# Editing an antibody Fv against a TfoX/Sxy family protein

The target was a TfoX/Sxy family protein from Paracoccaceae: MARAQPTEFVMHMLEALEPLGPITVTRLFGGWSMRLDGVQFGVVLGDTFYLCTDEAMRADLAAEGSVPFSYTRRKSGREVVIHRFYSLPEACLDDPDLALDWAQRAVDANRHRV

The starting Fv, numbered sequentially along each chain, was: VH: QVQLQESGAELVRPGASVKLSCKASGYDSTWRYLNWVKQRPGQGLEWIGNINTNNGNTNYNQKFKDKATLTVDKSSNTAYIQLSSPTSEDSAVYYCTRPGTMSSYWGQGTTLTVSA VL: DIQLTQSPALMSASPGEKVTMTCSASSSVGSTYWYQQKPRSSPKPWIYLADHLQSGVPARFSGSGSGTSYSLTISSMEAEDAATYYCQQLYSSPLTFGGGTKLELK

The two are predicted to dock like this:
Amino acid sequence: MARAQPTEFVMHMLEALEPLGPITVTRLFGGWSMRLDGVQFGVVLGDTFYLCTDEAMRADLAAEGSVPFSYTRRKSGREVVIHRFYSLPEACLDDPDLALDWAQRAVDANRHRV
Amino acid sequence: QVQLQESGAELVRPGASVKLSCKASGYDSTWRYLNWVKQRPGQGLEWIGNINTNNGNTNYNQKFKDKATLTVDKSSNTAYIQLSSPTSEDSAVYYCTRPGTMSSYWGQGTTLTVSA
Amino acid sequence: DIQLTQSPALMSASPGEKVTMTCSASSSVGSTYWYQQKPRSSPKPWIYLADHLQSGVPARFSGSGSGTSYSLTISSMEAEDAATYYCQQLYSSPLTFGGGTKLELK
């Protein structure tokens, strides 16, 4: 009876990224994966959208103020940083073309992954 | 209001190359892909392929790779499908479409008839 | 390639009857999209993300499913619902359609 449904934030991101093309959404533990033509280019974790990156993208995103996804291990209190997932730059809030350019770059960067 | 306006019906002889068009209007310049779909009379829908309207990159259904060539003229927001060496098997309605996660748009279809 | 199998290929329903048709995928597709097509018309987007109705689609329509198994339901058949319904997957290229379910008014 309880079904895994996309959250309101996930639906908002799908709407914002609509010009990219038909995005498929699948459940992850702790969030949602976003794919274009089978290529995972983004994830939603904790109400934040992250781009799936390669090494060059990470450097460029960090220069724009984006940060990697991180969480704190419950037992040790140690921070774990997932360097593949970088937040969307804040500049994208007023520039939908910029957001779509970053998303397309993420698709291209991951096209060779399985 | 997104609209996809396709070119008019075509009647061609076998082997005479044909080029159909799809002009997009009312769309945001951030849109990336247009798709082509074939429907033979009384039959189902087949995806031919798509083209990125910004950079011209294409993806083809392998079945149509040697039959169809997709192009785009970015300055006129017009996509094209060219069919090489048409045969009677190519007689169909050809739709241009913009599938999306939440909204999809379809042209009205172009009927192609390849006469004997 | 992901094969979509629609069942039944042909069905009839009287006004007021509940109608259910299915779309089965050869592998998981995340979601499906449904189209209504009437003769001499282009397919109309009908249901997106398996269970969301396009604007203007009557509330008697619903969609459901996940993974490889999806369905379209009409809670109470009306004459205007007679059409062919196609499902589609947008998960991976080639973007494939089901073979269609033709729904006739009895």

Every structure and binding outcome here was predicted by computation, not measured.

## Heavy S to K at position 103, light G to A at position 30

Heavy S103, in CDR-H3, hydrogen-bonded through its backbone to target E18. Light G30, in CDR-L1, grazed target V25 and T26.

In predicted binding, this mutant was improved, and it became the parent sequence. Heavy K103 kept the backbone bond, while light A30 rested against target T24. The added methyl may have fitted that strand better, though neither edit was tested alone.

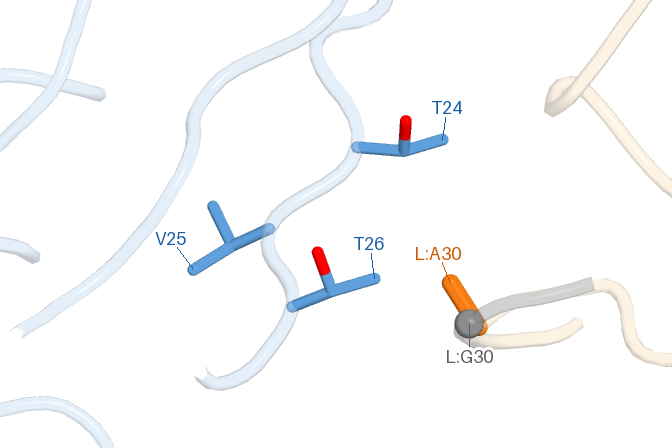
Light G to A at position 30 beside target T24, V25 and T26, with the old residue gray, the new orange and the target blue. Each close-up shows one of several predicted models, with close polar atoms joined by dashes; the text counts only contacts that most of the models share.

## Light Y to E at position 33, light S to T at position 93

Light Y33 brushed target I23, and light S93, in CDR-L3, hydrogen-bonded to target D37.

Carrying these edits, the binder was predicted to bind better than the parent sequence, so both stayed. Light E33 had no stable contact, and light T93 packed against target D37. Heavy N50 and N52 gained bonds to target D37 and Q104, respectively, suggesting an indirect benefit.

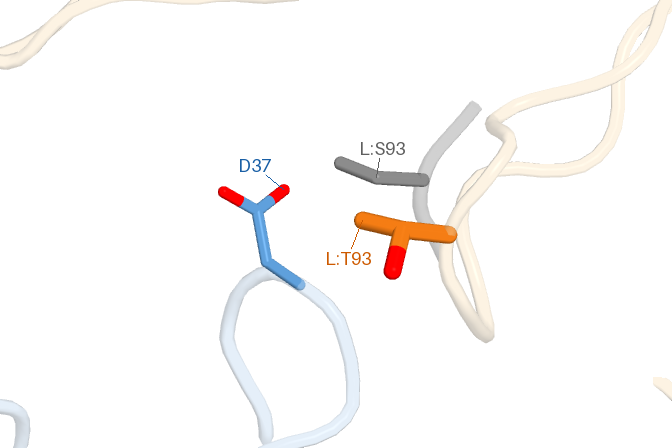
Light S to T at position 93 beside target D37.

## Heavy G to K at position 100, light A to G at position 30

Heavy G100, in CDR-H3, skimmed target E18, G21 and P22. Light A30 lay against target T24.

In this mutant, modelled recognition of the target was far poorer, and it was dropped. No reliable pose emerged, so contacts could not explain why. Lysine may have been too bulky for the glycine's place.

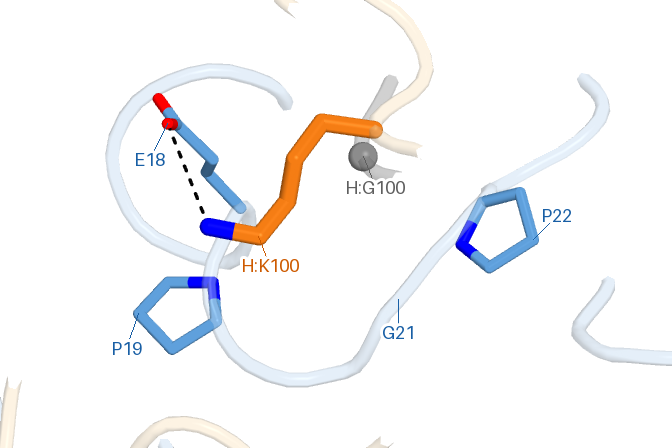
Heavy G to K at position 100 near target E18, P19, G21 and P22.

## Heavy R to Y at position 32, light Y to D at position 91

Heavy R32, in CDR-H1, formed a salt bridge with target D101 and a backbone bond with target P19. Light Y91 touched target R35 and bonded backbone to backbone with target G38.

Built from the parent sequence, this mutant was the weaker predicted binder and was discarded. Both backbone bonds survived, and light D91 met target T24, but heavy Y32 replaced the salt bridge with a hydrogen bond. Losing that charge pairing may have hurt.

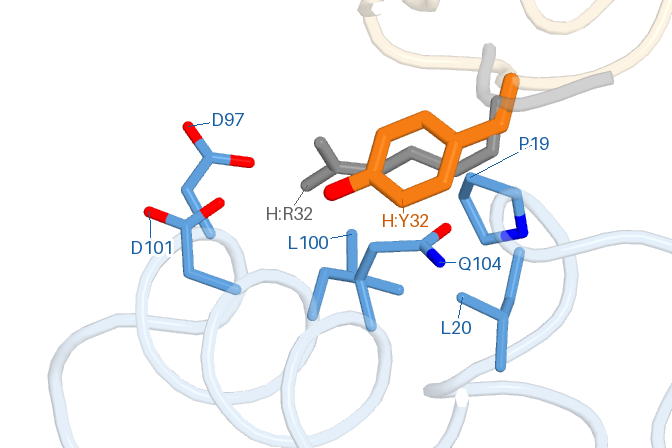
Heavy R to Y at position 32 near target P19, L20, D101 and Q104.

## Heavy W to V at position 31, heavy T to R at position 101

Heavy W31 grazed target P19. Heavy T101 touched target L14 and hydrogen-bonded to target E18 and the backbone of G21 and I23.

Relative to the parent sequence, these edits made a poorer predicted binder and were not kept. Heavy V31 made no lasting contact. Heavy R101 reached target T24 but lost the G21 bond, suggesting that a short hydroxyl side chain suited this loop better.

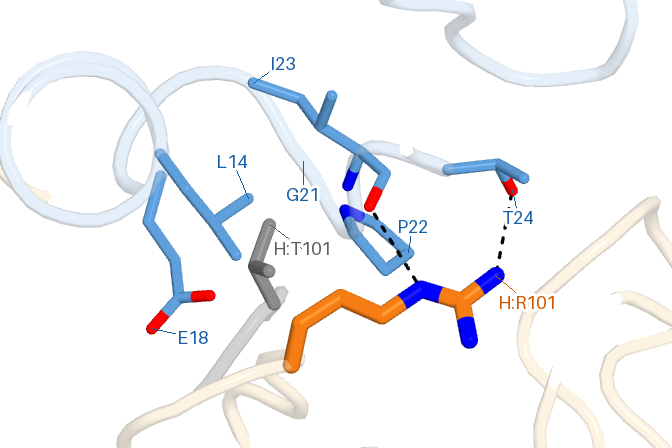
Heavy T to R at position 101 among target L14, E18, G21, I23 and T24.

## Heavy N to H at position 52, heavy T to P at position 101

Heavy N52, in CDR-H2, hydrogen-bonded to target Q104, while heavy T101 held target E18, G21 and I23.

Here's what the pair did: it sharply lowered predicted affinity, and was rejected. There was no trustworthy pose to inspect. Proline lacks both a hydroxyl and a backbone NH, so it probably could not reproduce threonine's bonds.

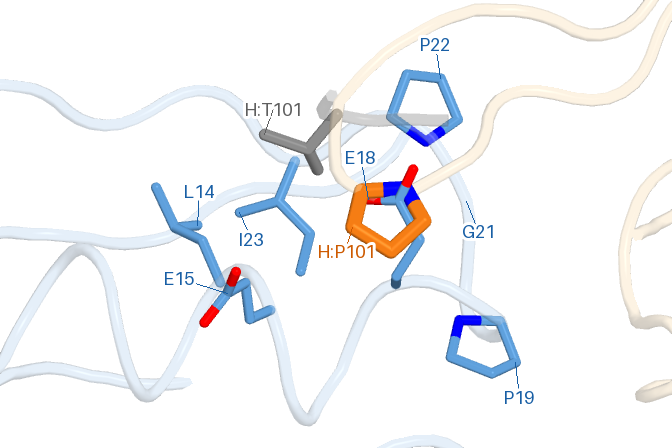
Heavy T to P at position 101, overlaid on the parent's pose near target E18, G21 and I23.

## Heavy M to L at position 102, light L to F at position 90

Heavy M102 lay against L14 and E15 on a target helix, its backbone bonded to target E18. Light L90 touched target P22.

Binding-wise, the mutant was predicted to be about unchanged, and the parent sequence stayed. Heavy L102 packed against target E15 and E18, and light F90 still met target P22. Both sites seemed to tolerate another hydrophobic residue.

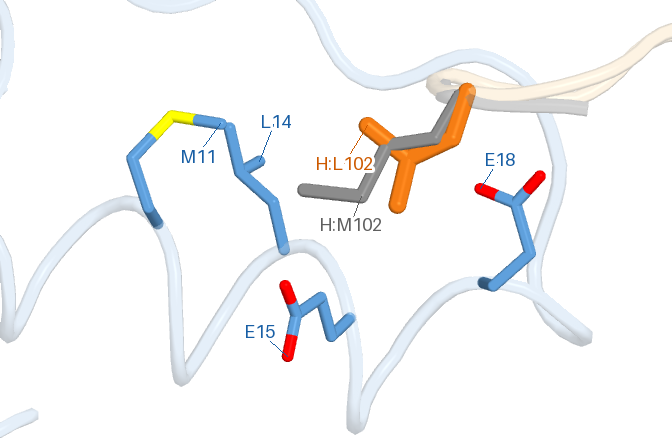
Heavy M to L at position 102 beside target M11, L14, E15 and E18.

## Heavy G to Q at position 100, light L to I at position 90

Heavy G100 only just reached target E18, G21 and P22, and light L90 leaned on that same proline.

With these edits, the binder was expected to bind far worse than the parent sequence, so neither stayed. Heavy Q100 bonded to target E18's backbone and light I90 added target T24, but heavy N50, N52 and N55 lost hydrogen bonds. A side chain at heavy position 100 may have shifted the binder.

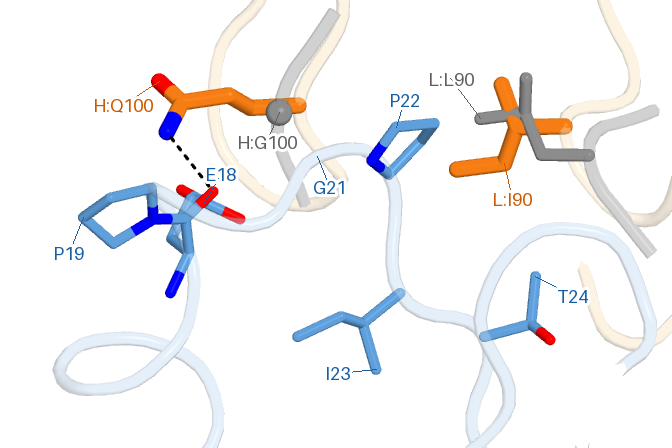
Heavy G to Q at position 100 and light L to I at position 90 near target E18, P22 and T24.

## Heavy T to L at position 30, heavy R to S at position 32

Heavy T30 brushed target P19 and D97, while heavy R32 engaged target P19, L20 and D101.

Computed recognition was much poorer in this mutant, which was set aside. Heavy L30 found no steady partner, and heavy S32 kept only target L20. The missing salt bridge and backbone bond were plausible causes.

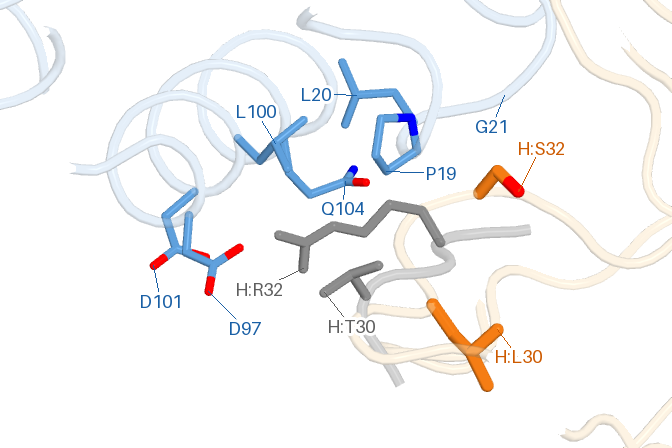
Heavy T to L at position 30 and R to S at position 32 near target P19, L20, D97 and D101.

## Heavy R to F at position 98, light D to E at position 51

Heavy R98, in CDR-H3, formed a salt bridge with target E18. Light D51, in CDR-L2, hydrogen-bonded to target Q5.

Made from the parent sequence, this mutant was by far the weaker predicted binder and was dropped. Light E51 preserved its bond, whereas heavy F98 had no stable contact, making the lost positive charge the likelier cause.

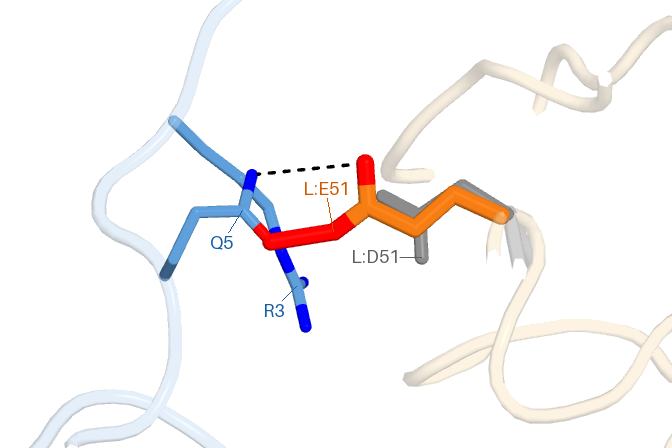
Light D to E at position 51 beside target R3 and Q5.

## Heavy T to R at position 30, heavy T to I at position 101

Heavy T30 lightly touched target P19 and D97. Heavy T101 bonded to target E18, G21 and I23.

Compared with the parent sequence, these edits made a far poorer modelled binder and were discarded. Heavy R30 gained a salt bridge to target D97, but heavy I101 lost threonine's hydrogen bonds, and heavy M102 and K103 lost theirs to target E18. The hydroxyl may have helped seat this whole stretch.

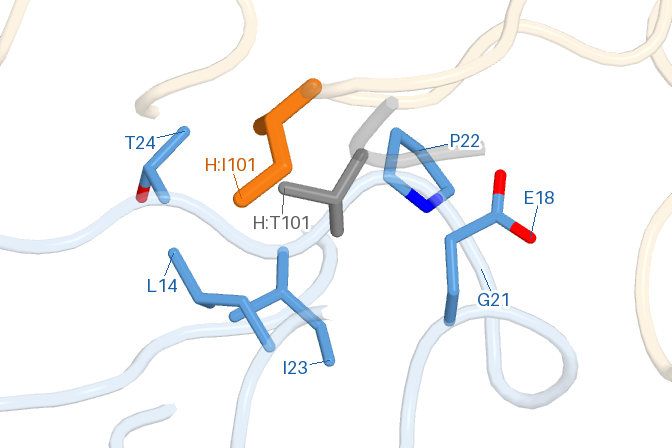
Heavy T to I at position 101 among target L14, E18, G21 and I23.

## Heavy P to F at position 99

Heavy P99, in CDR-H3, rested on target P22.

This edit raised predicted affinity and entered the parent sequence. Heavy F99 still met target P22, perhaps more favorably, since aromatic rings stack well on proline. The interface also shifted: light T93 gained hydrogen bonds to target D37, while heavy N50 and N52 lost their bonds.

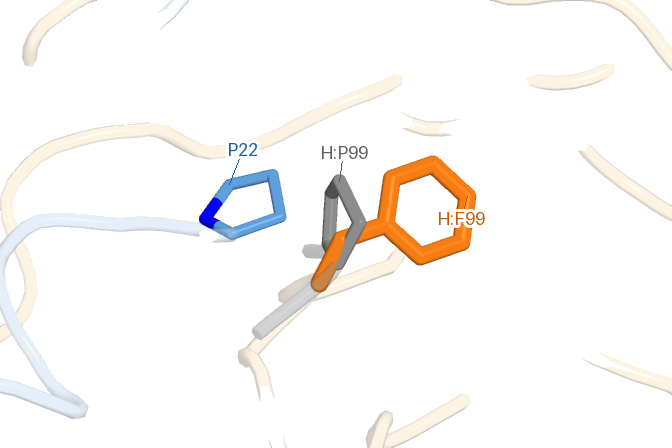
Heavy P to F at position 99 beside target P22.

## Light L to G at position 49

Light L49, in CDR-L2, touched target M11 and bonded through its backbone to target R3.

Predicted binding was essentially unchanged, and leucine stayed. Light G49 made no steady contact, and other light-chain contacts with target R3 and Q5 disappeared. New bonds from heavy Y33 and N52 to target Q104 may have compensated.

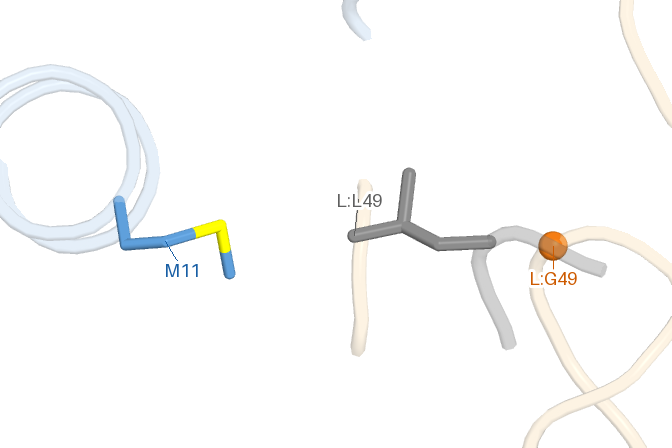
Light L to G at position 49 beside target M11.

## Heavy M to L at position 102, light Y to D at position 91

Heavy M102 now covered target M11, L14, E15 and E18. Light Y91 touched target T24 and bonded to target G38's backbone.

Carrying both edits, the binder was computed to bind better than the parent sequence and replaced it. Contacts hardly changed, apart from heavy L102 missing target M11, and did not explain the gain. Each edit had appeared earlier in a pair that brought no improvement, so context apparently mattered.

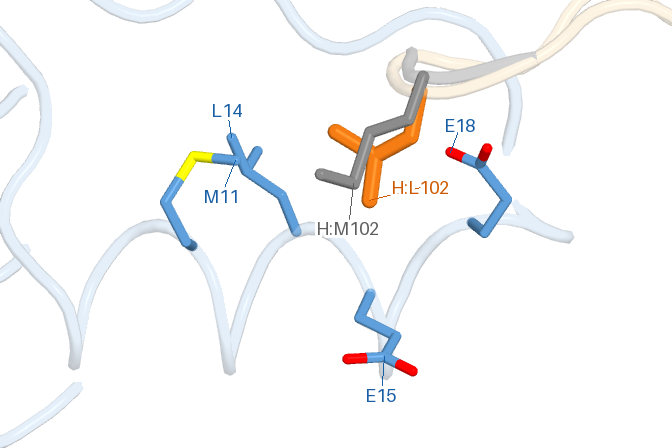
Heavy M to L at position 102 against target M11, L14, E15 and E18.

## Heavy L to R at position 102, light S to G at position 92

Heavy L102 packed against target L14, E15 and E18, while light S92 grazed target D37.

In this mutant, predicted recognition was poorer, and the parent sequence stood. Heavy R102 gained a salt bridge to target E15 but left target L14, perhaps a poor trade for hydrophobic packing. Light G92 still grazed target D37, while light D91 lost target T24.

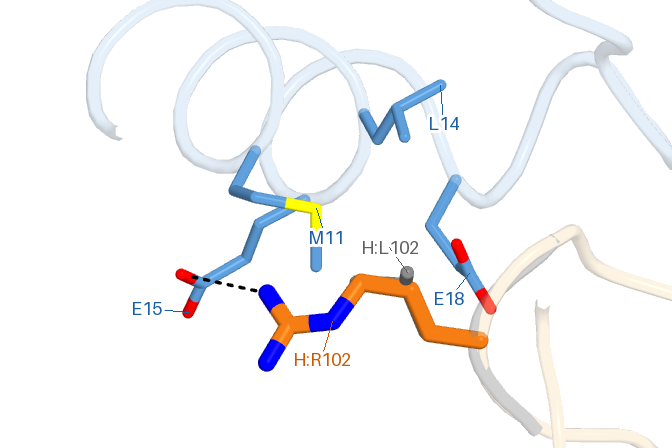
Heavy L to R at position 102 beside target M11, L14, E15 and E18.

## The resulting design and what this target wants

The best design carried heavy F99, L102 and K103 with light A30, E33, D91 and T93, and was predicted to bind far better than the start.

Its sequence was: VH: QVQLQESGAELVRPGASVKLSCKASGYDSTWRYLNWVKQRPGQGLEWIGNINTNNGNTNYNQKFKDKATLTVDKSSNTAYIQLSSPTSEDSAVYYCTRFGTLKSYWGQGTTLTVSA VL: DIQLTQSPALMSASPGEKVTMTCSASSSVASTEWYQQKPRSSPKPWIYLADHLQSGVPARFSGSGSGTSYSLTISSMEAEDAATYYCQQLDSTPLTFGGGTKLELK

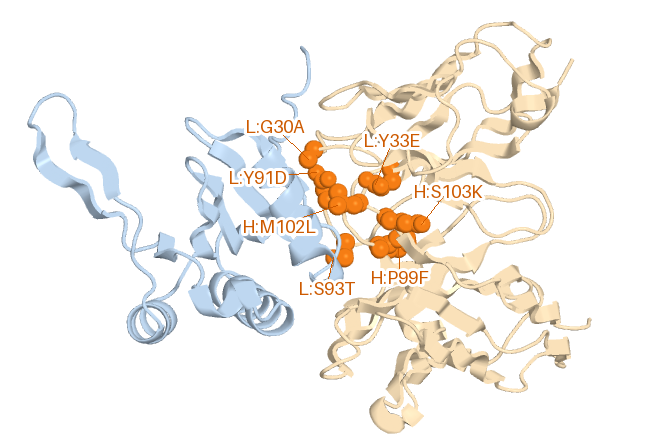
The final complex, with the target pale blue, the binder pale orange and changed side chains as orange spheres.

The predictions favored a CDR-H3 fitted around target E18 and the G21 to I23 loop. On the heavy chain, that meant arginine at 98, an aromatic ring at 99 against target P22, glycine at 100, threonine's hydroxyl at 101 and a hydrophobic residue at 102. The backbone of heavy positions 101 to 103 held target E18, while heavy R32 supplied a positive charge for target D101.

On the light chain, they favored alanine at 30 against target T24, a hydrophobic residue at 90 on target P22, a backbone bond from 91 to target G38, and threonine at 93 beside target D37.

Most edits came in pairs, so these preferences remain inferences. The predictions argued against adding bulk at heavy 100, replacing heavy T101, or removing the charge at heavy 32 or 98. They also warned against gaining a salt bridge while giving up existing hydrogen bonds or hydrophobic packing.